The target is a DUF3168 domain-containing protein from Alphaproteobacteria, and the sequence used here may represent a single domain of it.

Target sequence: MTAAEAIMTAATAALQALEGVGVYDGAPLRASFPYAVVDAGAETDWSHKNGVGRELRIAVTLRDGGERPTRLRRLMGEAEAALAAVAEMAGWHLVTLRHVRSRLVREGRGAEPRGWMGVIEFRARMLALDTV

The site lies mainly on an arginine-rich group of β-strands, with an adjoining helix and loops. The starting design is a 75-residue minibinder with one strand and three helices.

Starting sequence: SRWRAVDGDPDVLEYDNPDEPVFEQMLAASAEEGFGNDEAAMEAFLERKAAEQRKSPSFLKDLLAEARVIPRYSQ

The predicted pose of the binder on its target:
Amino acid sequence: MTAAEAIMTAATAALQALEGVGVYDGAPLRASFPYAVVDAGAETDWSHKNGVGRELRIAVTLRDGGERPTRLRRLMGEAEAALAAVAEMAGWHLVTLRHVRSRLVREGRGAEPRGWMGVIEFRARMLALDTV
Amino acid sequence: SRWRAVDGDPDVLEYDNPDEPVFEQMLAASAEEGFGNDEAAMEAFLERKAAEQRKSPSFLKDLLAEARVIPRYSQ
Repeated sequence: MTAAEAIMTAATAALQALEGVGVYDGAPLRASFPYAVVDAGAETDWSHKNGVGRELRIAVTLRDGGERPTRLRRLMGEAEAALAAVAEMAGWHLVTLRHVRSRLVREGRGAEPRGWMGVIEFRARMLALDTV
Repeated sequence: SRWRAVDGDPDVLEYDNPDEPVFEQMLAASAEEGFGNDEAAMEAFLERKAAEQRKSPSFLKDLLAEARVIPRYSQ
């Protein structure tokens, strides 16, 4: 299991705690608001002399409808807390999983659908557990 | 709320983790310092960085503890 697979599995599982929110790995073709998409972004080497390490950027993108982002803002806080509590995963030791930034943007201005998109970014640092 | 408008636009809001820049600096500085398992050297490093960053030594120690992965594998 790669570091990206491990953190994606753990993050997706953690986000199941959000009531009434569909959680997806990658943008869904069809999904009802509110929903969340998890992805592992940029990945770089974080090895030390005794072990394999990876550093990853993790993004959770939430979308919701409506004129005001009141529900989405609450869900973003819940998602941030859920990810901050991740501690265990298969094959990897999670050294840190730290919040970096959250951003909230109105979507669908003009004549088309209205809603809001939120993005929560974390940085993960992970060490491979010995398998040999 | 910790949310701030970006460039004054009420439709674009953000907030940053205020401790992340300090954490990244501490991680890099501790790696360059190379005190390993030397507790006295670590405490001296923490006192020096606390003065530089205007933070308590205990706050910086807690941040550094999150990234002290090397001592666990050097045993």

Its strand pairs through the backbone with target residues S102 to R106, while its first and third helices lie against the neighbouring surface. All structures and outcomes described here, including any effect on binding, are predicted by computation rather than measured.

The first variant, L13Y + E14Y, is level with the starting design by the score. In the binder's strand, Y13 keeps the backbone hydrogen bond and packing with target L104 and also reaches W116, whereas Y14 gives up a salt bridge to target R103. The gain and loss may cancel, and the starting design stays.

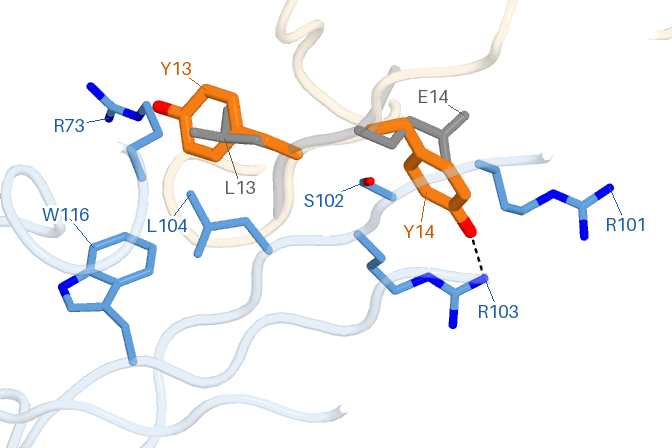
L13Y + E14Y near target R103, L104 and W116, with old side chains gray, new ones orange and target residues blue. The close-ups each come from a single predicted structure, whose polar contacts are dashed; some don't hold up in repeat predictions, and the text doesn't count them.

A67G also leaves the score about where it was and is not adopted. This alanine in the third helix only grazes target V95, so glycine has little contact to lose.

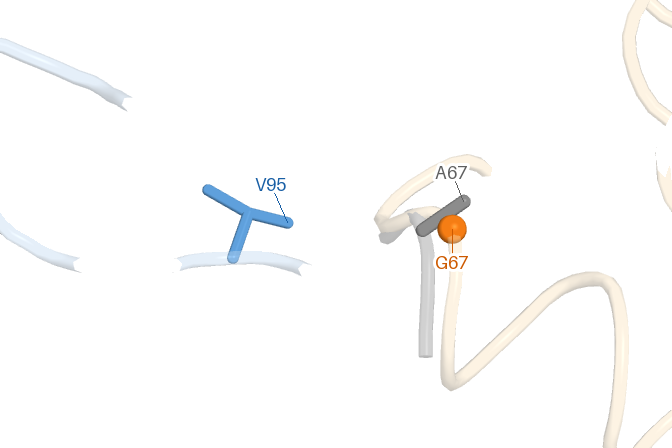
A67G beside target V95.

D11E + L13V + L63Q + E66S ties with the starting design and is set aside. Loop residue E11 loses a salt bridge to target R106, but both it and V13 preserve their backbone hydrogen bonds. In the third helix, Q63 gains a hydrogen bond to target R98, and S66 makes one in place of a salt bridge. Strand pairing, which uses the backbone, seems to tolerate these side chains.

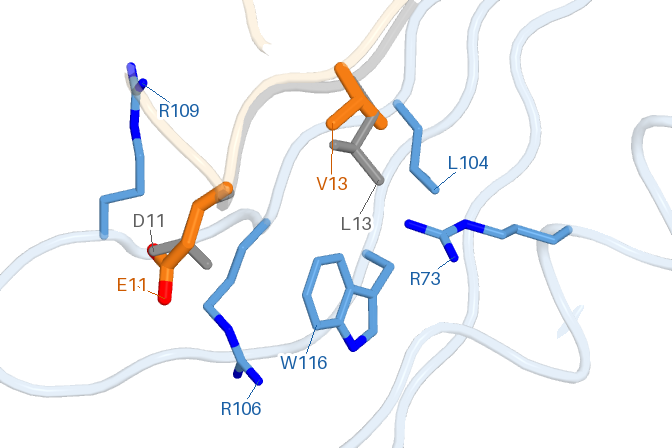
D11E + L13V near target L104, R106 and R109.

R72N is superior by the score and becomes the best design so far. The arginine, late in the third helix, has no stable partner, whereas asparagine rests against target K49. Removing a positive charge near that lysine may help the helix settle, and binder R68 gains contacts with target H93 and L94.

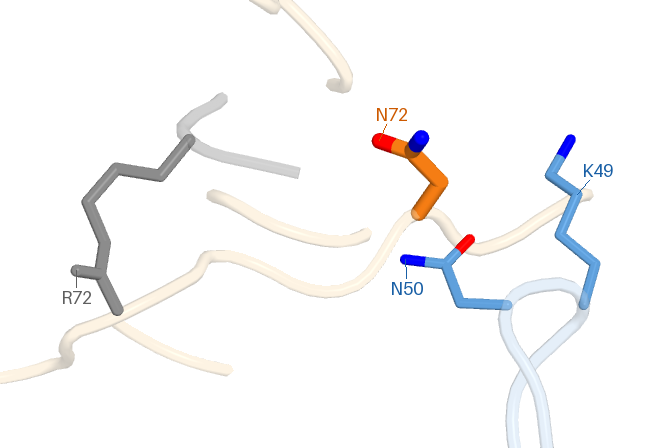
R72N by target K49 and N50, with the old binder laid onto the new pose.

Adding L27Q gives a design superior by the score, and the edit is kept. In the first helix, leucine lies against target R125, but glutamine makes no lasting contact. The benefit is probably indirect: binder D62 now packs against target T96 and takes over the R98 salt bridge from binder E66, which gains contact with target W46.

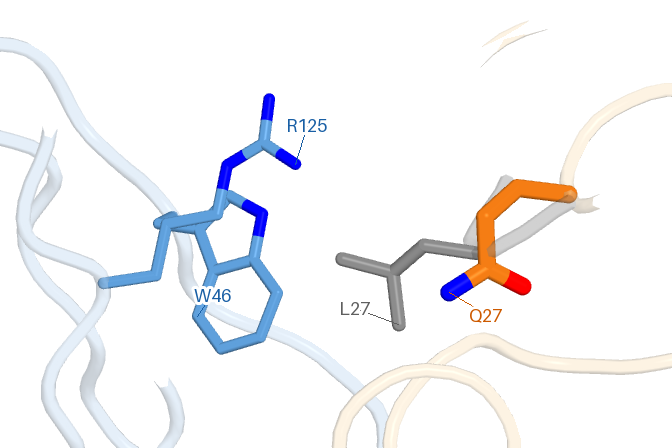
L27Q near target W46 and R125.

By the score, D16E + E20K is greatly inferior to the best design so far. Strand position 16 remains marginal, but K20 in the first helix loses the glutamate's salt bridges to target R98 and R123, and binder E24 loses its bridges too. Placing a positive charge among arginines is the likely cause, although neither edit is tested alone.

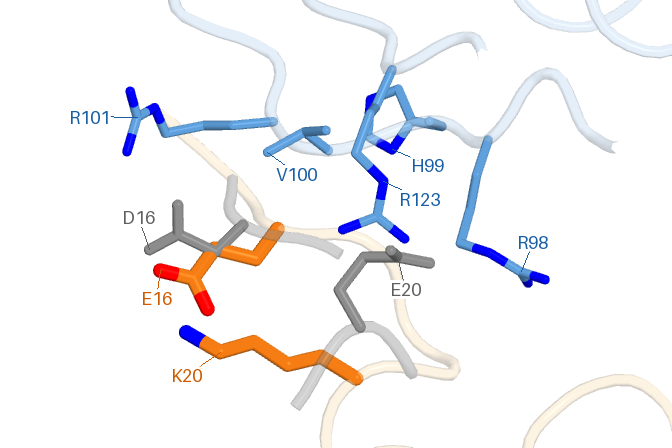
D16E + E20K near target R98, R101 and R123.

Y15L makes no real difference to the score, and tyrosine stays. Leucine maintains the strand's backbone hydrogen bond to target S102 but no longer packs against H99, suggesting that the ring's contact is dispensable.

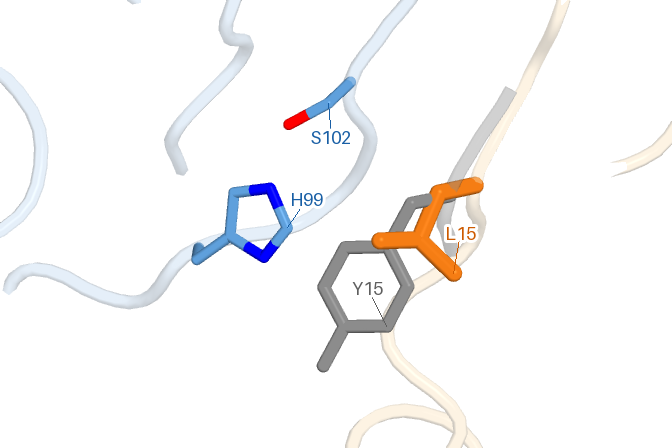
Y15L beside target H99 and S102.

D62H is far inferior by the score and is discarded. The aspartate in the third helix lies against target T96 and R98 and forms a salt bridge with the latter; histidine, bulkier and mostly uncharged, holds neither. Binder E66 picks up the bridge, but E20 and F23 lose their packing on R98. This single edit suggests that D62 helps seat both helices around that arginine.

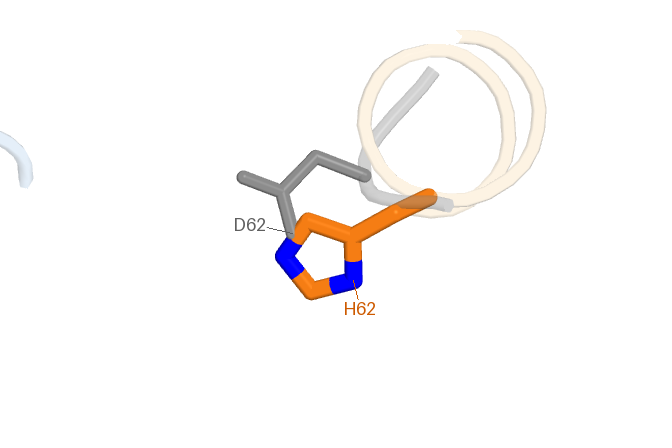
D62H, with the old binder laid onto the new pose and no target residue close enough to draw.

The pair W3Y + M26L proves superior by the score, and both edits are carried forward. In the N-terminal loop, tyrosine retains the tryptophan's contacts with target S102 and L104 but leaves M76 and R103, while binder R2 gains a salt bridge to target E80. The smaller ring may let the loop sit more comfortably. Position 26 in the first helix has no stable target contact either way, though it could contribute through the binder's fold.

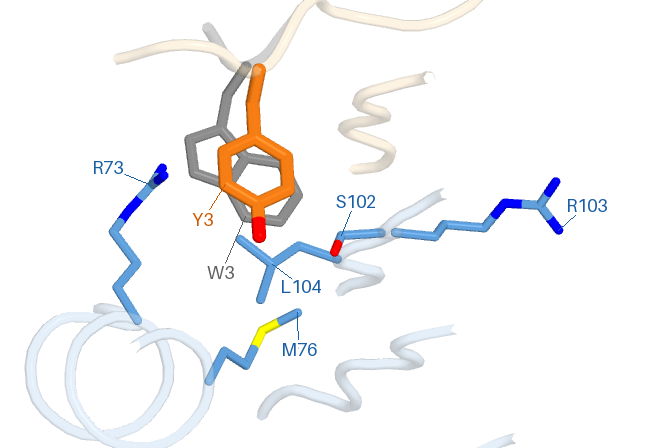
W3Y near target M76, S102, R103 and L104.

Y3L + E47R + P71F + S74N is superior by the score and becomes the best design so far. L3 preserves the packing on target S102 and L104, and position 47 in the second helix stays clear of the target. In the third helix, F71 loses the proline's contact with target H48, but N74 hydrogen-bonds to H48 and the K49 backbone, and binder Y73 also bonds to that backbone. Replacing proline may free the helix end to meet this loop, although no edit can be credited individually.

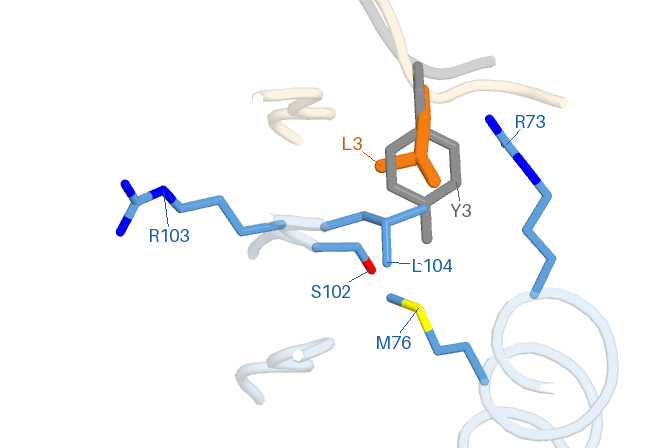
Y3L near target S102 and L104.

With E14D the score is essentially unchanged, so glutamate is retained. Both acids pack against target R103 from the binder's strand, and the shorter one appears to reach well enough.

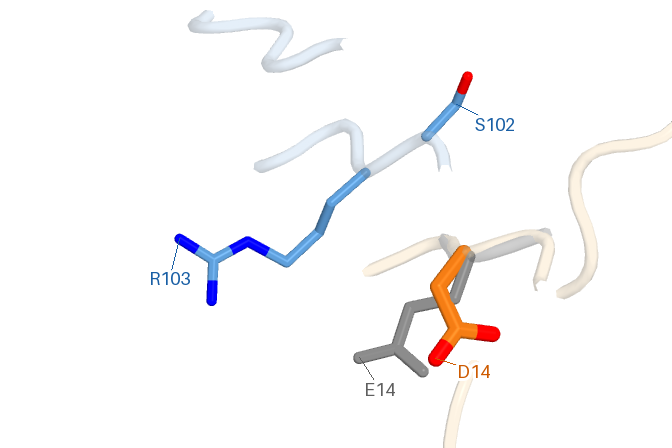
E14D beside target S102 and R103.

E24G likewise matches the best design so far by the score, without replacing it. Glycine removes the salt bridges from this first-helix position to target R123 and R125. They may be redundant, since binder E20 and E66 also pair with those arginines.

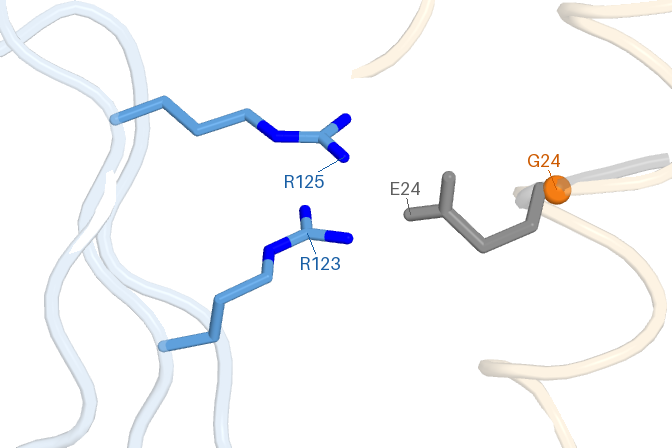
E24G near target R123 and R125.

D19I + I70L is markedly inferior by the score. Both positions gain packing: I19 in the first helix against target R98, and L70 in the third against W46, T96 and R125. Binder S1 loses its hydrogen bond to target R73, and E24 loses its salt bridges, though these seemed expendable in E24G. The contacts do not fully explain the drop; losing an acid near R98 or displacing the third helix might contribute.

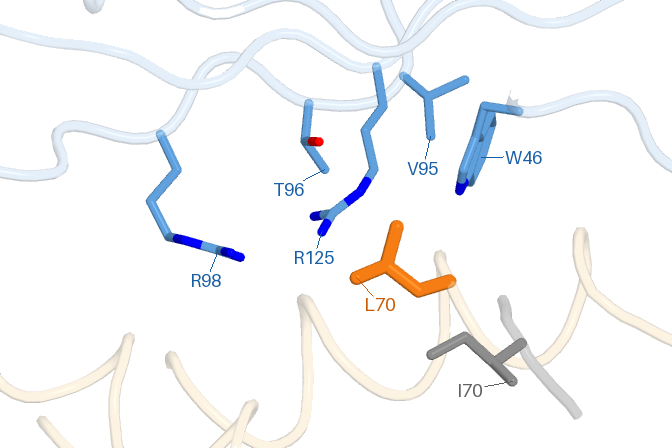
I70L near target W46, T96 and R125, with the old binder laid onto the new pose.

The reversion N74S is on a par with the best design so far by the score, and asparagine remains. Serine at the end of the third helix loses the hydrogen bonds to target H48 and K49. Those bonds are therefore unlikely to account alone for the gain from the four edits that introduced N74.

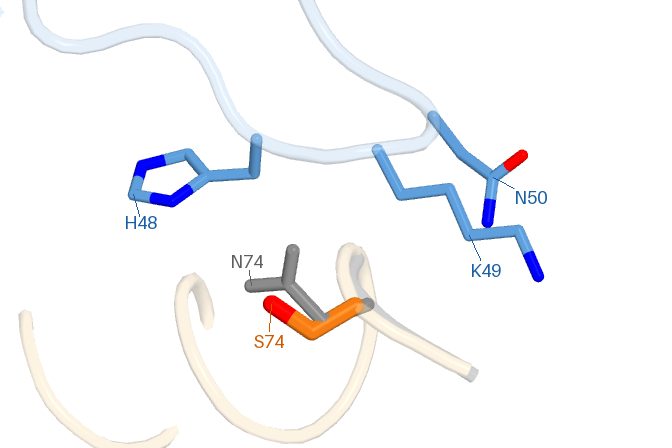
N74S by target H48, K49 and N50.

The score places P10S + E14N + E66K + I70V as far inferior. Loop position 10 loses only a faint contact with target W116, N14 still lies against R103, and V70 packs against W46 and H48. In the third helix, K66 forfeits a hydrogen bond to target T96 and turns a salt bridge with R125 into a close approach of like charges. Repulsion is a plausible cause, as neutral serine was tolerated here in an earlier combination, but the edit is not isolated.

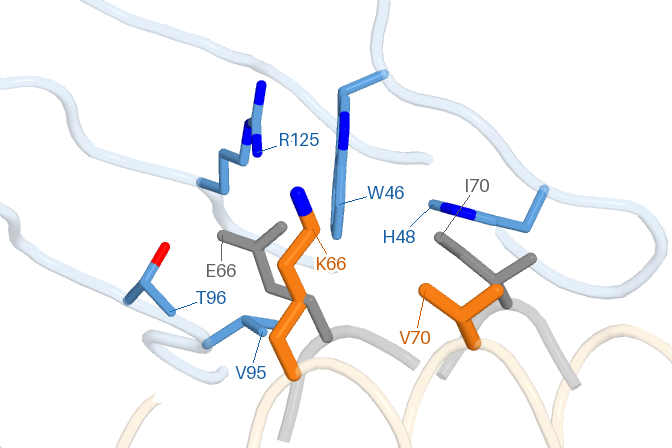
E66K + I70V near target W46, H48, T96 and R125.

F23L neither raises nor lowers the score appreciably and is not kept. From the first helix, leucine packs against target R98 as phenylalanine does, so a nonpolar side chain seems sufficient without an aromatic ring.

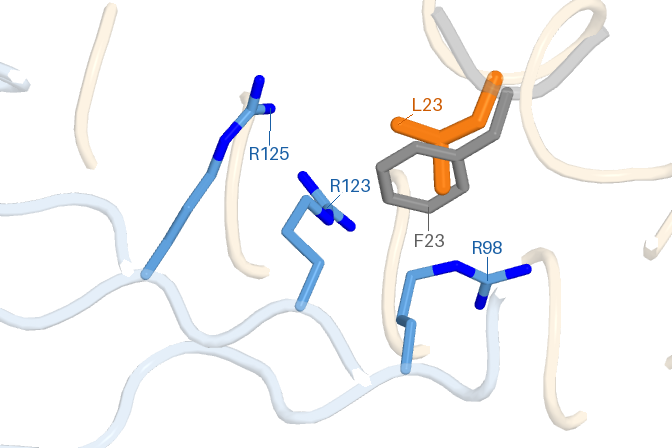
F23L near target R98, R123 and R125.

F59K + V69T, both in the third helix, is inferior by the score, and by a wide margin. V69 fits among target W46, H48, V95 and L127, whereas the similarly sized but polar threonine retains only V95. K59 loses a slight contact with target R98, and binder D62 loses its packing on T96 and R98. Either the weakened hydrophobic cluster or the added positive charge could be responsible.

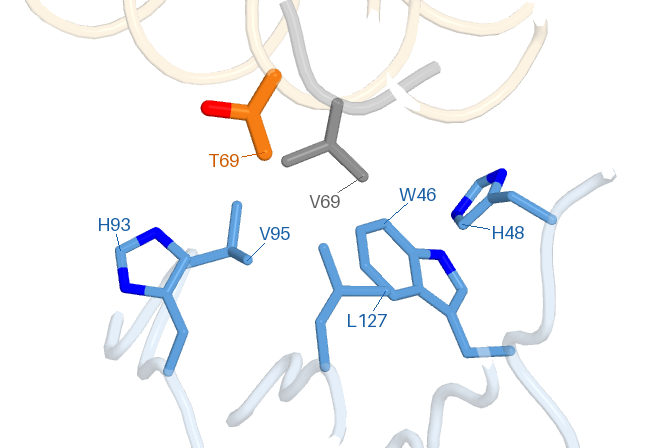
V69T among target W46, H48, V95 and L127.

E20Y comes out even by the score, leaving glutamate in place. Tyrosine in the first helix exchanges the salt bridges to target R98 and R123 for hydrogen bonds to R57 and R123 and packing on V100 and R123. These contacts apparently compensate, so the earlier result with lysine may reflect the added positive charge more than the lost acid.

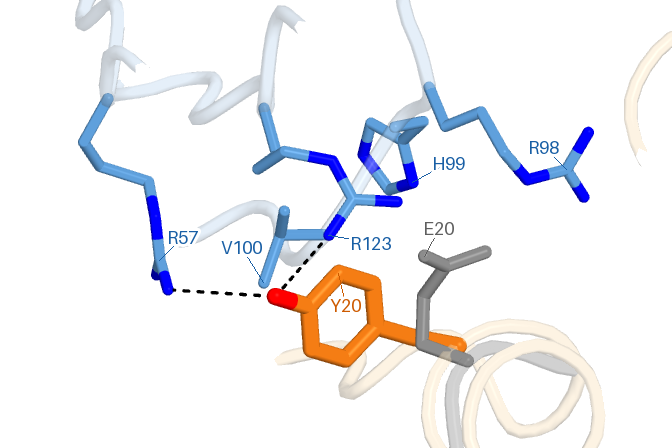
E20Y near target R57, R98, V100 and R123.

Y15N is inferior by the score and is not adopted. Like leucine, asparagine keeps the strand's backbone bond to target S102 and loses the H99 packing, so that loss alone does not explain the result. Here binder S1 and R2 also let go of target R73 and E80, suggesting that a sizeable hydrophobic residue at position 15 supports the N-terminal loop.

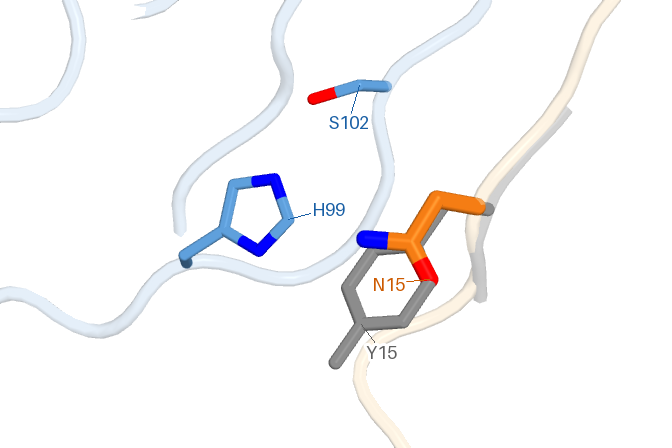
Y15N beside target H99 and S102.

The best design overall carries W3L + M26L + L27Q + E47R + P71F + R72N + S74N. It is far superior to the starting design by the score, and its interface is predicted with confidence.

Final sequence: SRLRAVDGDPDVLEYDNPDEPVFEQLQAASAEEGFGNDEAAMEAFLRRKAAEQRKSPSFLKDLLAEARVIFNYNQ

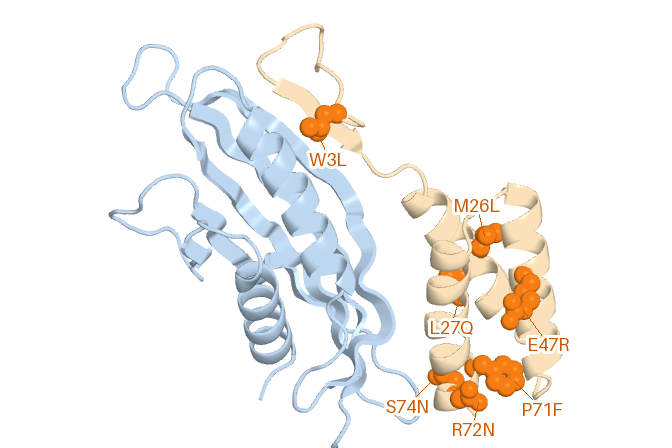
The final complex, with the target pale blue, the binder pale orange and side chains that differ from the start as orange spheres.

For this target, the predictions favor a binder whose residues 11 to 17 pair through the backbone with target V100 to R106. Several side chains there can vary, but position 15 does better with tyrosine or leucine than with asparagine, and leucine suffices at loop position 3. Facing target R98, R123 and R125, the predictions favor aspartate at binder position 62, glutamate or tyrosine at 20, a nonpolar residue at 23 and glutamate at 66, while the acid at 24 is optional. Glutamine is preferred to leucine at 27. Toward the C terminus, the favored arrangement has V69 in the cluster around target W46 and L127, asparagine rather than arginine at 72, and Y73 bonded to the backbone of target K49 and N50. Histidine at 62 is to be avoided, as probably are lysines facing the arginines and a polar residue at 69, although the evidence for those comes from combined edits.